Designing a nanobody against a PadR-family domain

The target, a bacterial PadR N-terminal domain-containing transcription regulator, poses a mixed chemical problem. Its site places aromatic rings and prolines, which offer nonpolar surface, beside arginines, which carry positive charge. A binder has to accommodate both in a small space.

Target sequence: MATAVPALSYTGLFVLQALERGHRFGFDIMDVTGLPSGTIYPALRRLEALALVRSDWEPNHRAREEGRPRRRYYELTPAGRRRLGEAEVRYRALGRLFARRSSS

The starting design is a 123-residue nanobody (VHH): QVQLQESGGGLVQAGGSLRLSCAASGRTSSIDAMGWFRQAPGKEREFVTAIDLSDGETNYADSVKGRFTISRDNAKNTAYLQMNSLKPEDTAVYYCAGSGDYFAIGDGKPQYWGQGTQVTVSS

In silico complex, binder last:
Amino acid sequence: MATAVPALSYTGLFVLQALERGHRFGFDIMDVTGLPSGTIYPALRRLEALALVRSDWEPNHRAREEGRPRRRYYELTPAGRRRLGEAEVRYRALGRLFARRSSS
Amino acid sequence: QVQLQESGGGLVQAGGSLRLSCAASGRTSSIDAMGWFRQAPGKEREFVTAIDLSDGETNYADSVKGRFTISRDNAKNTAYLQMNSLKPEDTAVYYCAGSGDYFAIGDGKPQYWGQGTQVTVSS
């Protein structure tokens, strides 16, 4: 029996895409998505609670070299990568459906 | 909506101390962290310190470690900044910041800002 996989919210999708592209910090994800901190940081927390994202503190020496406090960085988990891939497959399938209508 | 109001700023001689307060009002249940930033004339606003309101975890900029202490009174929805051994380079407008996420403050991206209070340290 096939069950529907719950769809990512658009915010969740954008965050996972940003992480896949190598962005690791909340402020970078805000910049590339154009979404505010009140949207991005709760989304990161939800995705971590779902085990699609994990986080840790950056190494002290990196923050010290740049003269700033340590930042929390985020990475996709294997589950997060799979969930992103599933969402992208659905997007591509929808695009093919509309394209095929024009050729007939 | 959350409002943040700073108080306690003023003029103090180098080596002196000052205590800033920041009272949060409105939907304060949406705030899980508070912090302080400062902006000197002609400079970018910079992170000073933050506190996680749930567990009291703190973070400090290297320039203020050992001299400044953040604390909180959750019953009053208030954060405090105790500033000791003040230096002329601490002169700035000090802004309270609030967020539903502690990490947002350390990243320089709080949700709420206060109006600022002037701290002037004379030599």
């Amino acid at each position: 029996m096939a069950t529907a996989v719950p769809a990512l919210s658009y915010t969740g999708l954008f965050v996972l895409q940003a992480l896949e592209r190598g962005h690791r910090f909340g402020f970078d994800i805000m910049d590339v998505t154009g979404l505010p901190s009140g949207t991005i940081y709760p989304a990161l927390r939800r995705l971590e609670a779902l085990a699609l994202v994990r986080s840790d503190w950056e190494p002290n020496h990196r923050a010290r070299e740049e003269g700033r406090p340590r930042r929390r960085y985020y990475e996709l988990t294997p589950a997060g990568r799979r969930r992103l891939g599933e969402a992208e497959v659905r997007y591509r399938a929808l695009g093919r459906l509309f394209a095929r209508r024009s050729s007939s | 909506q959350v409002q943040l109001q700073e108080s306690g700023g003023g003029l103090v001689q180098a080596g002196g101390s000052l205590r800033l307060s920041c009272a949060a009002s409105g939907r304060t249940s949406s705030i899980d962290a508070m912090g302080w930033f400062r902006q000197a004339p002609g400079k970018e606003r910079e992170f000073v310190t933050a506190i996680d309101l749930s567990d009291g975890e703190t973070n400090y900029a290297d320039s203020v470690k050992g001299r400044f202490t953040i604390s909180r009174d959750n019953a009053k929805n208030t954060a405090y900044l105790q500033m000791n051994s003040l230096k002329p380079e601490d002169t700035a407008v000090y802004y309270c910041a609030g967020s539903g996420d502690y990490f947002a403050i350390g990243d320089g991206k709080p949700q709420y800002w206060g109006q600022g209070t002037q701290v002037t340290v004379s030599s």

All structures and binding effects here are computed, and none is measured. Residues are numbered sequentially along each chain, not by an antibody scheme.

At the start, the binder meets the target mainly through its CDR3 loop. Binder D101, F103, A104 and D107 surround target Y41, binder K109 and Q111 lie along target F27, M30, S37 and G38, and framework residue F47 rests on target P69. Each candidate edits the working design, meaning the best binder so far, and is compared with it.

Candidate 1. Q: Only edits that improve predicted binding are kept. Do A104L and D107S together qualify? A: They don't; predicted binding falls sharply. In the working design, these CDR3 residues both touch target Y41, and D107 also hydrogen-bonds to it and lies against target F27. The candidate cannot be placed reliably on the target. Leucine adds bulk and serine removes charge and reach, but their effects cannot be separated.

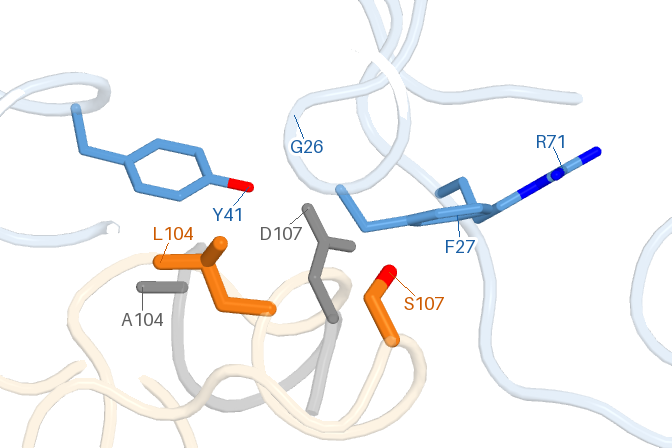
D107S and A104L near target G26, F27, Y41 and R71, with old side chains gray, new ones orange and target residues blue. In every panel, a dashed line is a polar contact in that particular model; some don't hold up in repeat predictions, and the text doesn't count them.

Candidate 2. Q: Is it true that D101Y with D107W would leave binding unaffected? A: No, it is predicted to drop steeply. Binder D101 lies against target Y41 and forms a salt bridge with target R45, while D107 hydrogen-bonds to Y41. Large neutral rings replace both acids, and no dependable binding arrangement emerges. Either edit, or both, could be responsible.

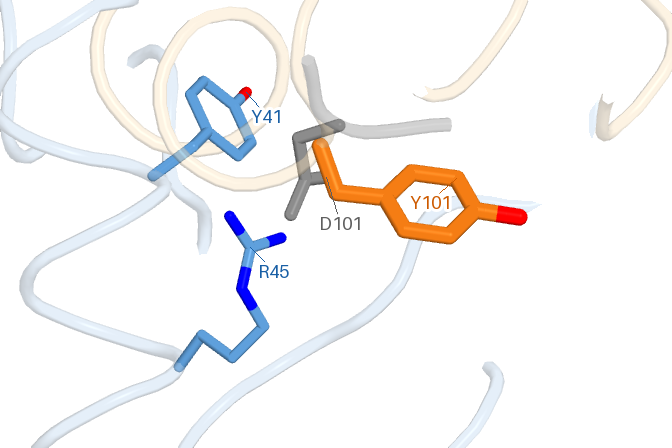
D101Y beside target Y41 and R45, with the candidate overlaid on the working design's pose.

Candidate 3. Q: Assume K109Y is introduced. Is binding predicted to drop? A: Yes, it is. This CDR3 lysine rests against target F27 and M30, and its backbone hydrogen-bonds to target S37. With tyrosine, the model is unsure where the binder sits. Lysine's flexible, largely hydrocarbon chain may fit this nonpolar patch better than a rigid ring does.

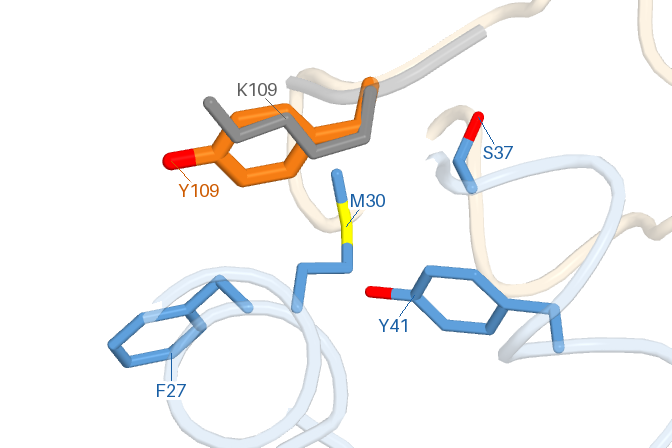
K109Y with target F27, M30, S37 and Y41.

Candidate 4. Q: Does D101N qualify as an improvement? A: It doesn't; predicted binding goes far down. Asparagine is nearly the same size as aspartate but is neutral, so it cannot keep the salt bridge to target R45. The modelled complex becomes uncertain after this edit alone, which suggests that the negative charge matters here.

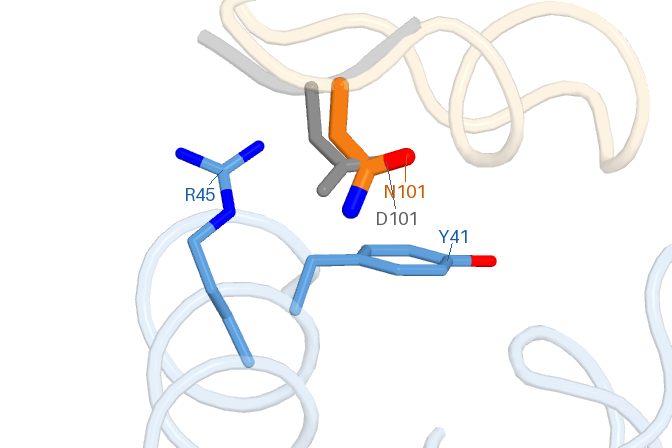
D101N next to target Y41 and R45.

Candidate 5. Q: Would G106L leave binding unaffected? A: No, it is predicted to rise substantially. Glycine at this CDR3 position only grazes target P69, whereas leucine settles against both P69 and target W57. Covering the proline and tryptophan rings with a hydrophobic side chain probably accounts for the gain. G106L joins the working design.

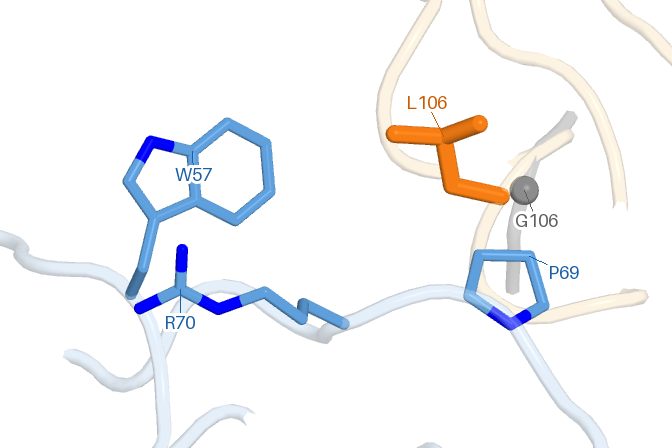
G106L with target W57, P69 and R70.

Candidate 6. Q: Suppose D101Y and A104L are made together. Is binding predicted to drop? A: Yes, heavily. Both edits enlarge binder residues that touch target Y41, and tyrosine also gives up the charge pairing with target R45. No reliable complex results. Since removing that charge is already costly in candidate 4, this says little about leucine at 104.

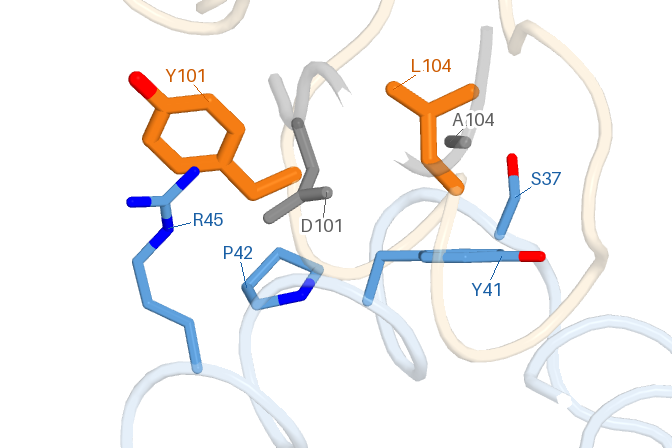
D101Y and A104L near target S37, Y41, P42 and R45, overlaid on the working design's pose.

Candidate 7. Q: Judged by predicted binding, does L106Y earn a place? A: It doesn't; binding is expected to fall a long way. Tyrosine lies against target W57 and P69 just as leucine does, so the contacts do not explain the loss. Its broader shape or polar hydroxyl may suit the spot less well. The working design keeps L106.

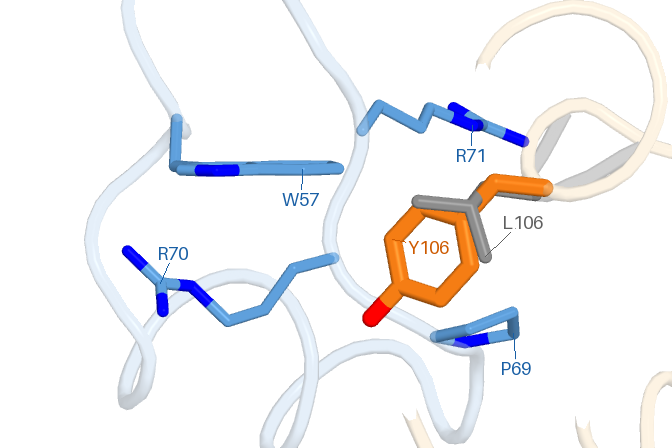
L106Y with target W57, P69, R70 and R71.

Candidate 8. Q: Is it true that G100I with F103H would make no difference to binding? A: No, predicted binding rises. In CDR3, G100 has no consistent target contact, while isoleucine reaches target P42. Histidine, a smaller and more polar ring, keeps phenylalanine's contacts with target Y41, W57 and R72. The added nonpolar contact is a plausible cause, but neither edit is tested alone. Both enter the working design.

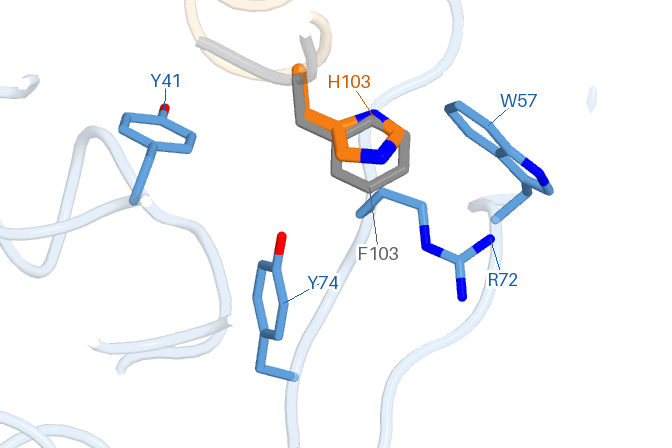
F103H among target Y41, W57, R72 and Y74.

Candidate 9. Q: Assume L106M is introduced. Is binding predicted to drop? A: Yes, it declines. Methionine still touches target P69 but loses leucine's contact with target W57. Taken with the glycine and tyrosine results, this suggests that the spot favors leucine's compact, branched shape, and that nonpolar character alone is not enough to match it.

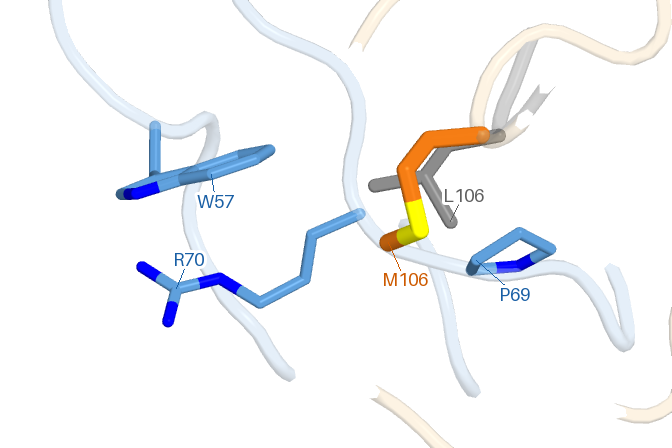
L106M with target W57, P69 and R70.

Candidate 10. Q: Does D107K qualify by improving binding? A: It doesn't; the prediction is much weaker. Aspartate fits against target F27 and Y41 and hydrogen-bonds to the latter, while the lysine candidate has no trustworthy placement. Lysine is longer, cannot accept a hydrogen bond with its charged side chain, and brings positive charge to an arginine-rich site. Any of these could contribute.

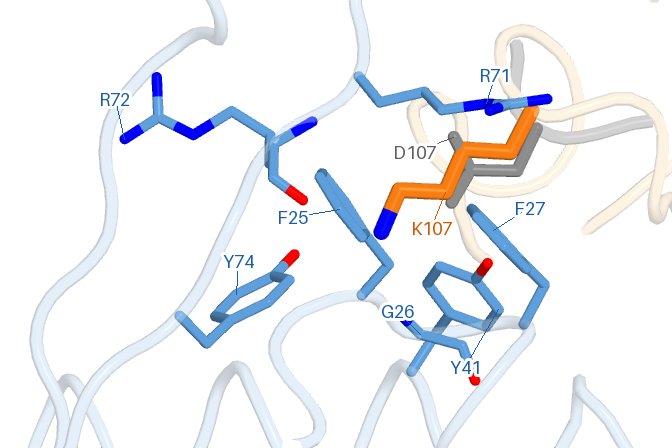
D107K near target F27, Y41, R71 and R72, overlaid on the working design's pose.

Candidate 11. Q: Would N59G with D101Y leave binding where it is? A: No, it is predicted to drop sharply. Binder N59, in CDR2, only brushes target P69, whereas D101 holds the salt bridge to target R45. The candidate's position on the target is uncertain. Losing that bridge could be sufficient, so the effect of N59G remains unknown.

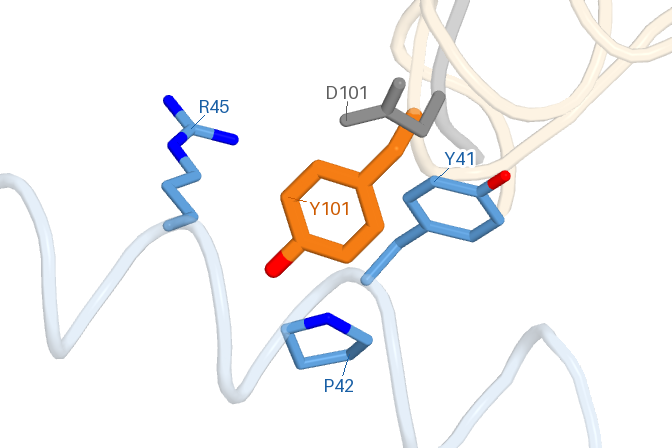
D101Y with target Y41, P42 and R45.

Candidate 12. Q: Suppose A104G is made. Is binding predicted to drop? A: Yes, by a wide margin. Alanine's methyl group rests on target Y41, which glycine hardly reaches. Binder H103 also loses Y41, and binder K109 loses target F27. New contacts do not compensate: binder I100 touches target G38, D107 forms a salt bridge with target R71, and Q111 hydrogen-bonds to target S37. The methyl group may help seat the whole loop, which glycine leaves more flexible.

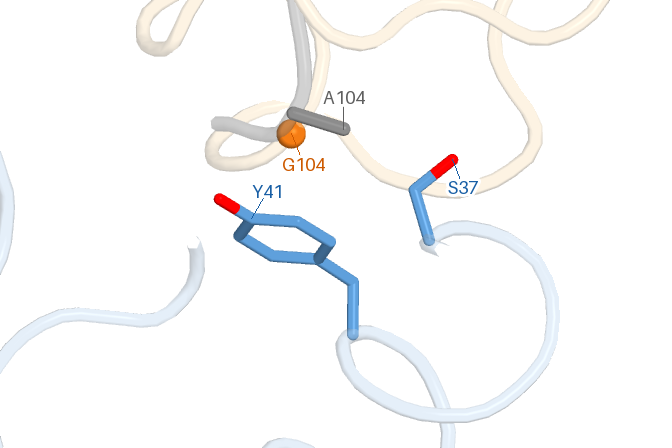
A104G beside target S37 and Y41.

Candidate 13. Q: Does P110L qualify on predicted binding? A: It doesn't; the computed loss is large. This CDR3 proline makes only glancing contact with target S37, yet with leucine no convincing complex is found. That contact hardly explains the result. Proline restricts the backbone, so it may hold neighboring binder residues K109 and Q111 in position.

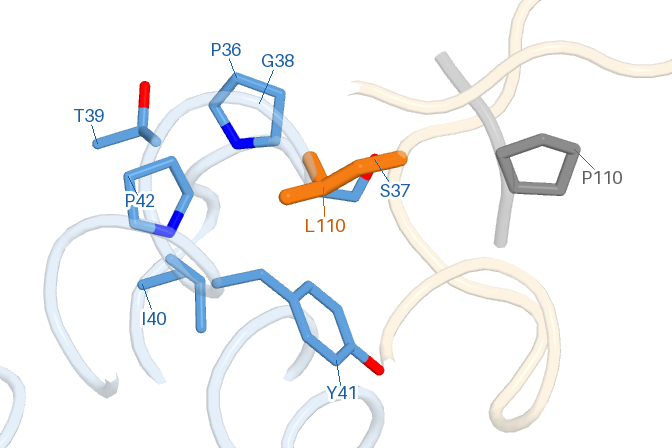
P110L near target P36, S37, G38 and Y41, overlaid on the working design's pose.

Candidate 14. Q: Is it true that A104F with P110V would leave binding unaffected? A: No, it is predicted to fall steeply. The binder sits differently on the target: F104 lies against target F27 and M30 instead of alanine's partner Y41, and V110 has no lasting contact where proline skims target S37. Crowding by the ring, loss of the proline's stiffness, or both could cause the shift.

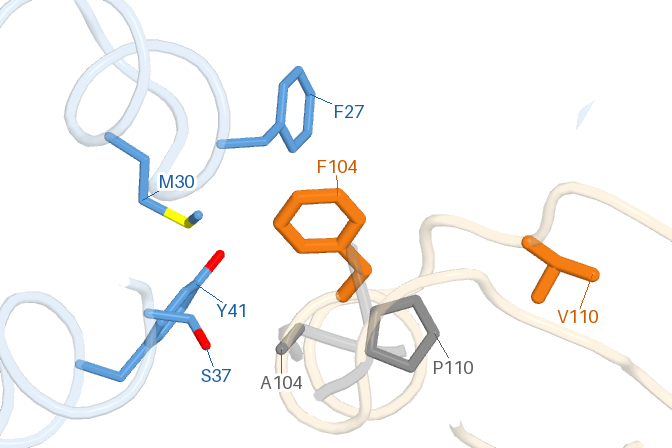
A104F and P110V with target F27, M30, S37 and Y41.

Candidate 15. Q: Assume D101E and L106F are introduced. Is binding predicted to drop? A: Yes, greatly. Glutamate keeps the charge that pairs with target R45 but is longer, and phenylalanine puts a ring where leucine meets target W57 and P69. The binder can no longer be placed with confidence. Tyrosine at 106 also fares poorly, so the loss cannot be assigned to glutamate.

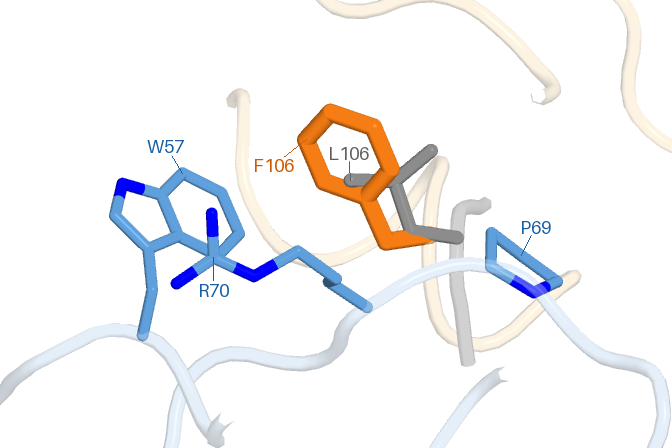
L106F with target W57, P69 and R70.

Candidate 16. Q: Does D101R qualify as a gain in binding? A: It doesn't; predicted binding goes far down. Aspartate touches target Y41 and pairs with target R45, but the arginine candidate finds no dependable fit. A longer, positive side chain would be expected to repel R45, consistent with the need for negative charge suggested by D101N.

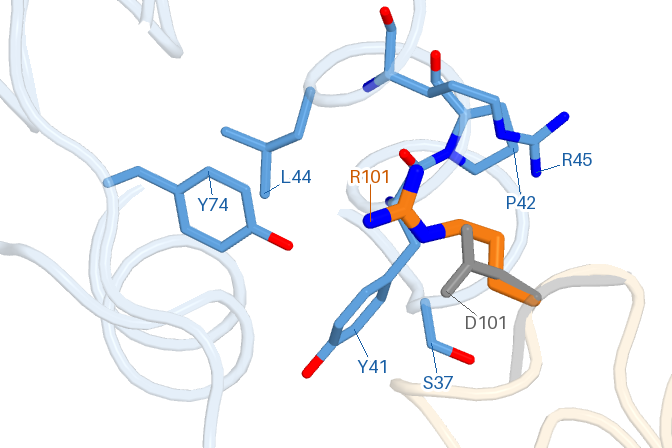
D101R near target Y41, P42 and R45, overlaid on the working design's pose.

The best design overall is candidate 8, which carries G100I, F103H and G106L. It is predicted to bind far better than the starting design, and its interface is modelled with confidence.

Final sequence: QVQLQESGGGLVQAGGSLRLSCAASGRTSSIDAMGWFRQAPGKEREFVTAIDLSDGETNYADSVKGRFTISRDNAKNTAYLQMNSLKPEDTAVYYCAGSIDYHAILDGKPQYWGQGTQVTVSS

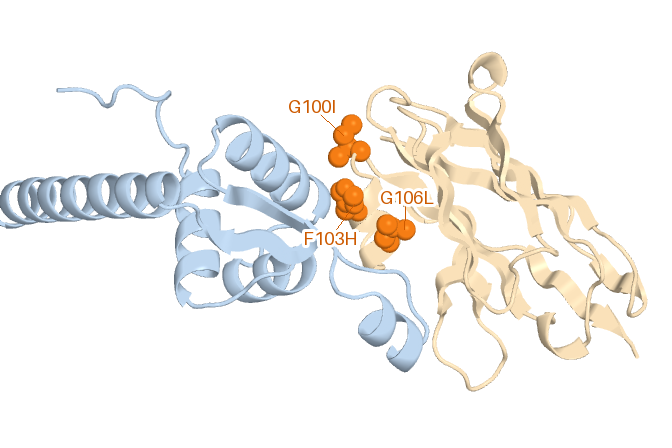
The whole final complex, with the target pale blue, the binder pale orange and side chains that differ from the start as orange spheres.

The predictions favor a CDR3 loop fitted closely around target Y41. On the binder, that means aspartate at 101 to pair with target R45, alanine at 104 against the Y41 ring, and aspartate at 107 to hydrogen-bond to Y41. Leucine at 106, covering target W57 and P69, gives the clearest gain. Isoleucine at 100, against target P42, and histidine at 103, against target Y41, W57 and R72, are favored as a pair. Lysine at 109 suits target F27 and M30, and proline at 110 probably supports the loop's shape.

Other final contacts go untested: binder F47 rests on target P69, Q111 touches target G38, and framework D62 forms a salt bridge with target R64, which also lies near the like charge of binder K65.

The predictions argue against removing or reversing the charge at binder position 101, reversing it at 107, shrinking 104 to glycine, or replacing P110. They also disfavor tyrosine or methionine at 106 and tyrosine at 109. Larger residues at 104 fare badly too, though only ever alongside other edits. The favored approach is to preserve the acids and the close fit around target Y41, and to add suitably shaped aliphatic side chains where nonpolar target surface is within reach.